Editing a nanobody against an archaeal cyclophilin-like protein

The target is a cyclophilin TM1367-like domain-containing protein from unclassified Candidatus Bathyarchaeota, possibly a single domain of it.

Target sequence: MSLSRFKVLFEFENGVKVYGELSKIYAPNTVNKLINRLPLDGRVESKDGWLYFIIDHRLSPEKPRRTCEPGWIAYWPLGKAICLFYRSVSLSSPVNRIGDLSSGFEVLAEIPSGTRVRVRTV

Starting nanobody, numbered sequentially rather than by an antibody scheme: QVQLQESGGGLVQPGGSLRLSCAASGFTFSEKMMYWVRQAPEKGLEWVSTILSDGSQTYYADSVKGRFTVSRDNAKNTLYLQMNSLKPEDAAQYYCAKGNPRGGSLKDLYRGQGTQVTVSS

Co-folded model of the target and the binder:
Amino acid sequence: MSLSRFKVLFEFENGVKVYGELSKIYAPNTVNKLINRLPLDGRVESKDGWLYFIIDHRLSPEKPRRTCEPGWIAYWPLGKAICLFYRSVSLSSPVNRIGDLSSGFEVLAEIPSGTRVRVRTV
Amino acid sequence: QVQLQESGGGLVQPGGSLRLSCAASGFTFSEKMMYWVRQAPEKGLEWVSTILSDGSQTYYADSVKGRFTVSRDNAKNTLYLQMNSLKPEDAAQYYCAKGNPRGGSLKDLYRGQGTQVTVSS
């Protein structure tokens, strides 16, 4: 029996930590491939309501969504990026929802672009 | 214009305590995450601590965790760092810092002039 959910931690170079959980219920192929690649590192690009960081591999669209909700963790095929949402956002290109952030993710609004981030299983 | 003025540094014996203050002006202090960073002679800038805009969450480098406490008083536009159980390796110029809207790297933070902490052997 393989695990379907995986606890993760996003660690930012300014010391901020945000927990979450990846879930195969949303995007099983995407989550399987990402879990095998963790830990992953990137630099934050901060946007209005969300942020992302580019990772070094491309994954295909999977149950793509353009309307994203607060607390989503997603993979962005066009941008090759992991995305974190702290408000509702409509995107011009779709993402694969892959998980949920834990409580306290509102801090993401204070993370500046260029901040290094690492995501790993815990 | 943004101004950060650190104070409270000095000479202290190993195991001693100091409390640093940082007076802030020229921006809405209560809306900004604030940082303490430090630099020892001939060394790079080291992140020490971060505190959220409302003070609800604090973060520390492993090297200072359990010994240092960051706090803020948003009514007084002041950031604090309580340093206990000081070690020789804590000796450094300490800087209060704020994020730059276009750069989140530690080297791009807006910093004050700093205050010197010396730990005598």

The target site combines a loop and strand at E13 to K17, a helix bearing E106, V107 and E110, and the stretch from P112 to T115. Nothing here is measured in an assay: all structures and effects on binding are model predictions. Each mutant is built on, and compared with, the best design so far, called the incumbent.

1. What does G104F do in CDR3, where the glycine shares a backbone hydrogen bond with target S113? Prediction: The edit is expected to help, and this mutant becomes the incumbent. F104 trades that bond for packing against target E13, N14 and T115, while binder Q57 gains a hydrogen bond to the backbone of the target's own G104. The ring probably covers surface that glycine cannot reach.

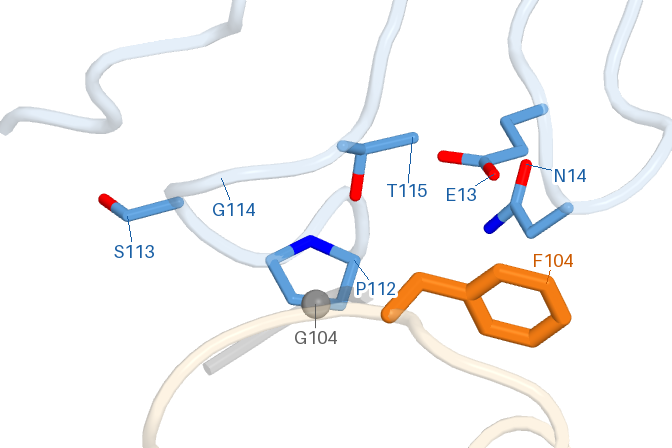
G104F beside target E13, N14 and P112 to T115, with the old residue gray, the new one orange and the target blue. In every panel, a dashed line is a polar contact in that particular model; a bond that most other predictions lack is treated as absent in the text.

2. What about Q57N+F104N, when Q57 in CDR2 bonds to target G104 and F104 lies against target E13, N14 and T115? Prediction: The pair is computed to be strongly unfavorable and is dropped. N57 makes no lasting contact, N104 rests on target P112, and binder M33 loses contact with target V16. Shorter reach and lost aromatic packing may both contribute.

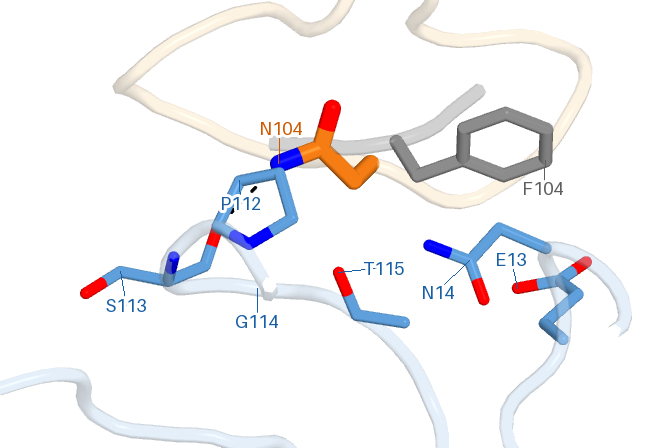
F104N with target E13, N14 and P112 to T115.

3. How does Y35H+T50S fare, given that Y35 in CDR1 leans on target N14 and T50 in CDR2 hydrogen-bonds to its backbone? Prediction: It is expected to reduce affinity sharply, so the incumbent stays. No reliable binding arrangement emerges. The fit around N14 may be delicate, though neither edit can be blamed alone.

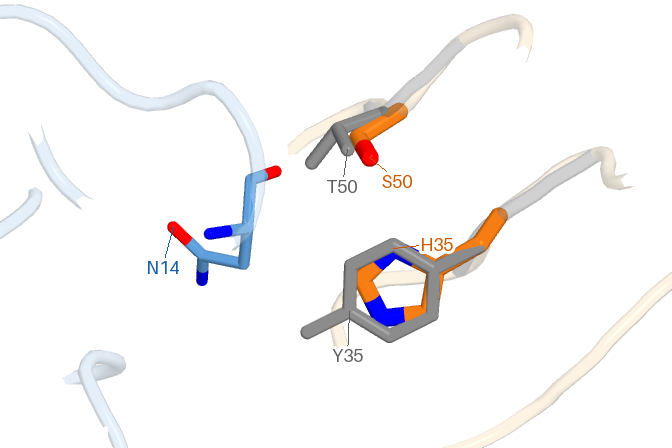
Y35H+T50S laid onto the earlier pose, beside target N14.

4. What follows from D54N+Y59W in CDR2, where D54 has no stable contact and Y59 covers target G15, V16 and K17? Prediction: The mutant is predicted to boost binding greatly, and both edits carry forward. W59 keeps those contacts, reaches target V107 and hydrogen-bonds to the K17 backbone, while binder Q57 settles against target G104. N54 remains unengaged, so the larger ring bridging strand and helix is the likelier cause, although it is not tested alone.

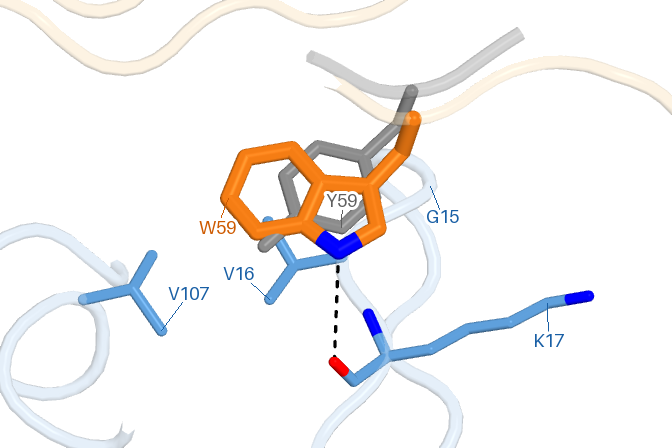
Y59W with target G15, V16, K17 and V107.

5. What happens with G103H+F104S in CDR3, where G103 grazes target S113 and F104 sits against target E13 and N14? Prediction: This is expected to hurt badly and is discarded. H103 finds no steady partner, and S104 touches target T115 instead. A small polar side chain probably cannot replace the ring, and the histidine may add its own cost.

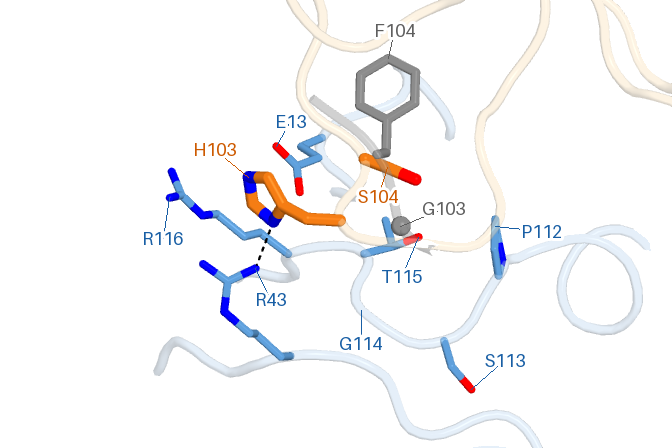
G103H+F104S near target E13, R43 and P112 to R116.

6. What is the effect of L52K+W59H in CDR2, with L52 touching target V107 and E110, and W59 spanning target G15 to K17 and V107? Prediction: It is predicted to be severely deleterious, and the incumbent stands. The nanobody cannot be placed with confidence. Plausibly, a charge and a smaller, more polar ring make poor cover for the hydrophobic V107.

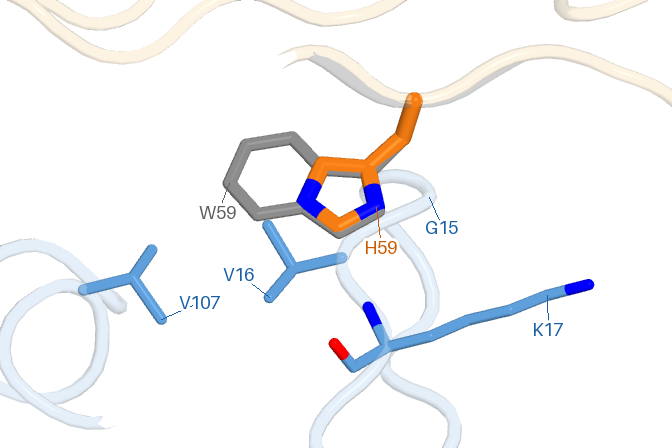
W59H overlaid on the earlier pose, with target G15 to K17 and V107.

7. How about M33L+N100P, where M33 in CDR1 contacts target V16 and E110, and N100 in CDR3 has no regular target partner? Prediction: The mutant is expected to enhance affinity and takes over as incumbent. L33 keeps only the E110 contact, but target E106 gains packing from binder L52 and a hydrogen bond from binder S56. Leucine may let CDR2 settle, or proline may stiffen CDR3; their effects cannot be separated.

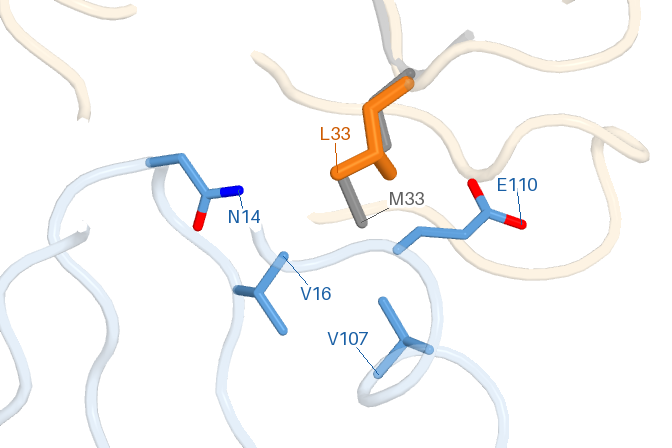
M33L among target N14, V16, V107 and E110.

8. What comes of S56R+G103H, when S56 in CDR2 hydrogen-bonds to target E106 and G103 bonds backbone to backbone with target S113? Prediction: The pair is predicted to diminish binding and is set aside. R56 holds no steady contact, although binder N54 picks up E106 and H103 preserves the backbone bond. The contacts do not clearly explain the loss; perhaps the loop prefers glycine's flexibility.

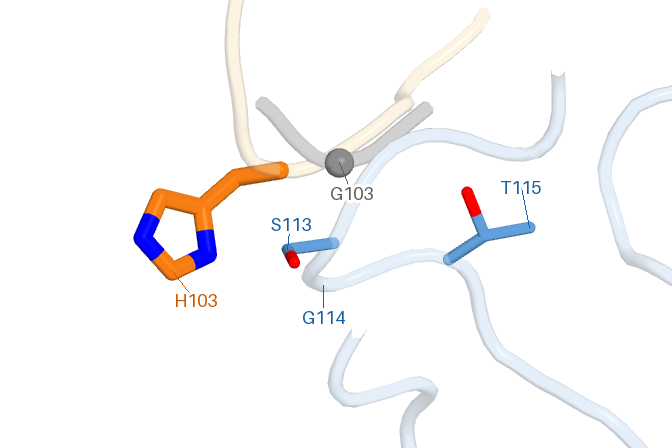
G103H beside target S113, G114 and T115.

9. What does the reversion F104G do, with the ring now against target E13 and N14? Prediction: It is computed to be unfavorable, so phenylalanine stays. The glycine only brushes target E13, G114 and T115, and binder S56 loses its bond to target E106. This single edit supports the idea that the ring's packing matters.

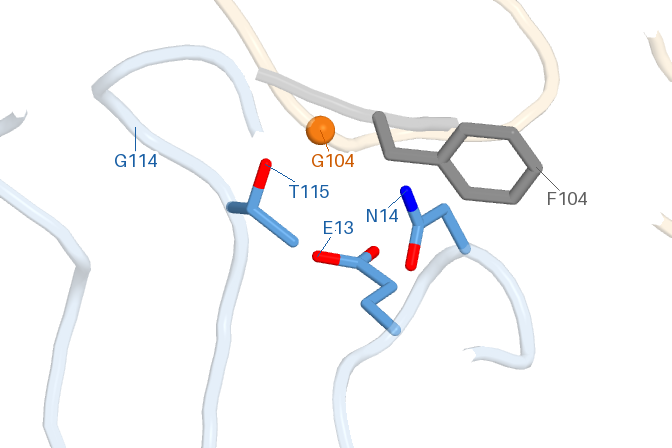
F104G with target E13, N14, G114 and T115.

10. How does L52F perform, where leucine nestles against target E106, V107 and E110? Prediction: It is predicted to be neutral, leaving the incumbent in place. F52 touches the same residues. Binder L33 gains contact with target V16 and a backbone hydrogen bond to E110, while binder S53 loses its backbone bond to E110 and binder S56 its bond to E106. Gains and losses seem to cancel.

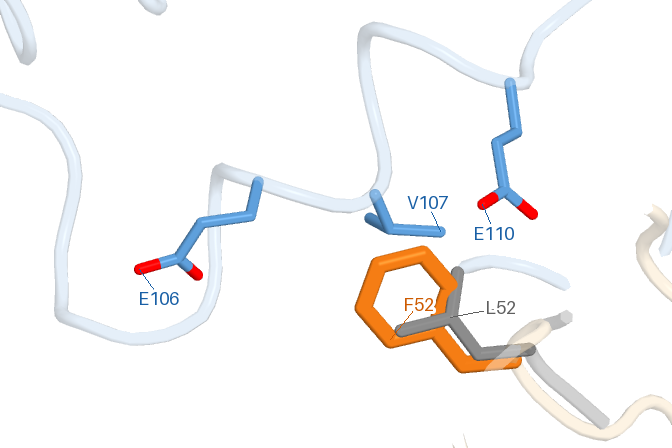
L52F with target E106, V107 and E110.

11. What about S56R+R102M, where S56 bonds to target E106 and R102 in CDR3 skims target E45, P112 and S113? Prediction: Affinity is expected to stay about level, and neither edit is kept. R56 forms a salt bridge with E106, binder N54 also bonds to E106, and M102 rests on S113. An exposed salt bridge may add little over serine's bond, or the edits may offset each other.

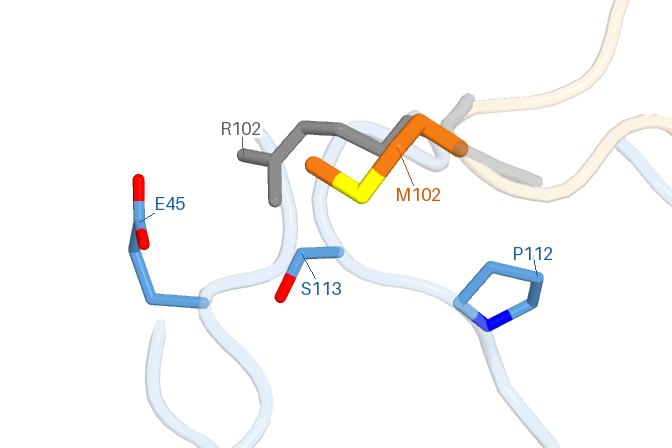
R102M near target E45, P112 and S113.

12. What results from L33K+W59Q, given that L33 contacts target E110 and W59 lies across target G15 to K17 and V107? Prediction: The mutant is computed to be highly unfavorable and is rejected. It yields no dependable pose, so there is no evidence that lysine pairs with E110. Losing tryptophan's broad face is a plausible cause, though the new charge may also interfere.

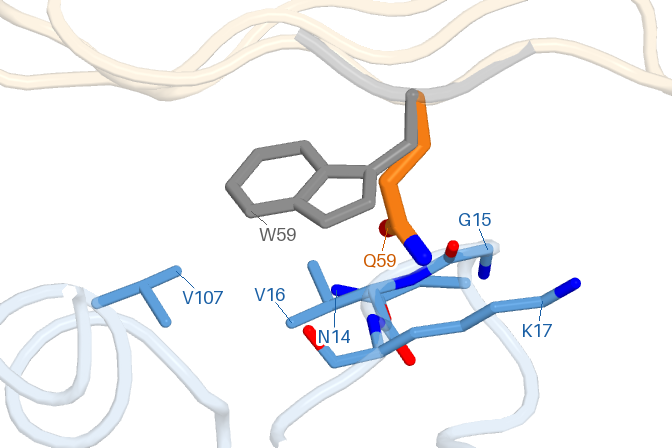
W59Q superimposed on the earlier pose, with target N14 to K17 and V107.

13. How does L33V+F104I turn out, with L33 against target E110 and F104 against target E13 and N14? Prediction: It is predicted to diminish binding steeply, and the incumbent remains. The modelled complex is too uncertain to show contacts. Both replacements are hydrophobic but smaller and beta-branched, suggesting that size or shape matters at one or both positions.

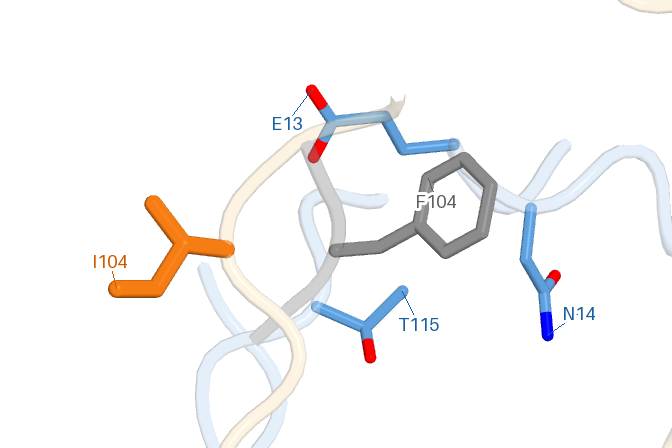
F104I placed on the earlier pose, with target E13, N14 and T115.

14. What does L33I+L52N do, when both leucines touch target E110 and L52 also meets target E106 and V107? Prediction: The pair is predicted to be neutral and is not adopted. I33 retains the E110 contact, N52 only grazes V107 and E110, and binder S56 loses its bond to E106. Close packing at position 52 appears dispensable here, unless isoleucine compensates.

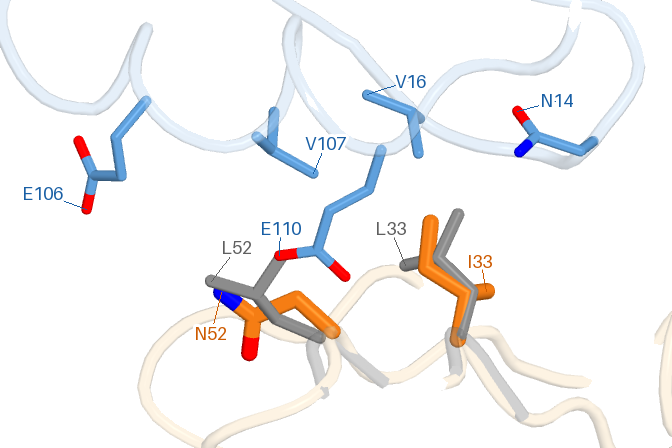
L33I+L52N with target N14, V16, E106, V107 and E110.

15. What happens with L52H+S53K in CDR2, where L52 meets target E106, V107 and E110, and S53 hydrogen-bonds to E110 through backbone and side chain? Prediction: It is expected to reduce affinity greatly, so the incumbent holds. The nanobody shifts, neither new residue keeps a stable contact, and binder S56 lets go of E106. Binder K65 also leaves the like-charged target K17, but any relief is probably outweighed by losing serine's grip on E110.

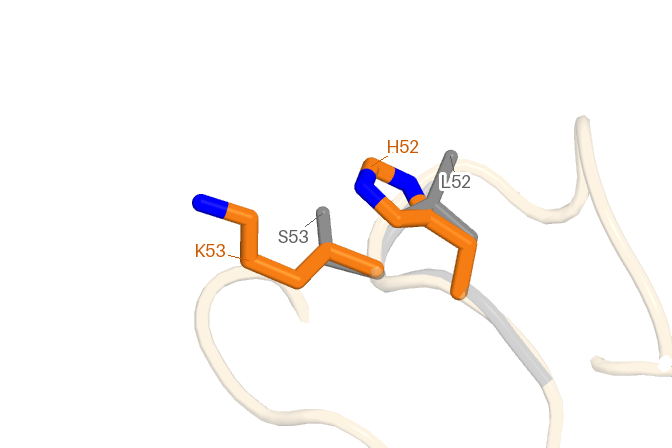
L52H+S53K, with the old binder laid onto the new pose.

The best design overall carries M33L+D54N+Y59W+N100P+G104F. It is predicted to bind far better than the start, with a confidently modelled interface.

Final sequence: QVQLQESGGGLVQPGGSLRLSCAASGFTFSEKLMYWVRQAPEKGLEWVSTILSNGSQTWYADSVKGRFTVSRDNAKNTLYLQMNSLKPEDAAQYYCAKGPPRGFSLKDLYRGQGTQVTVSS

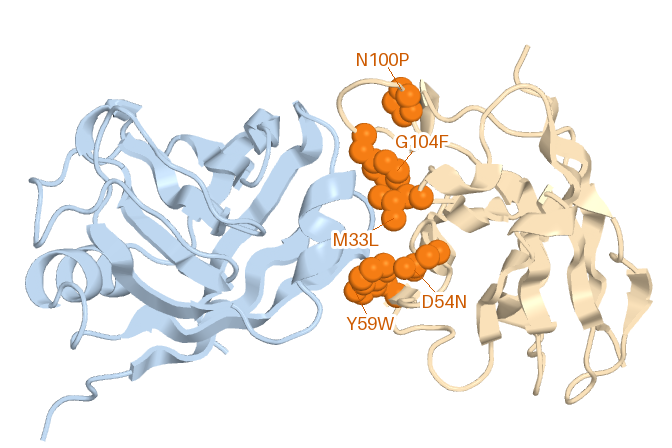
The final complex, with the target pale blue, the binder pale orange and side chains that differ from the start as orange spheres.

What does this target want from a binder? The predictions favor aromatic cover: tryptophan at binder position 59, across target G15 to K17 and V107, and phenylalanine at binder position 104, against target E13 and N14. Of these, only the phenylalanine is supported by single edits. They also favor keeping the binder's hydrogen bonds to the target: Y35 and T50 to N14, S53 to E110, Q57 to the G104 backbone, and G103 to the S113 backbone.

Binder position 33 suits leucine or isoleucine, and position 52 accepts leucine, phenylalanine or asparagine, while the bond from S56 appears less critical. The predictions argue against shrinking the side chain at 59 or 104. With less certainty, since these edits come only in pairs, they also discourage smaller residues at 35, 50 and 57, valine at 33, lysine at 33, 52 or 53, and histidine at 52 or 103. Although the target helix is acidic, no mutant that adds positive charge beside it is predicted to bind better.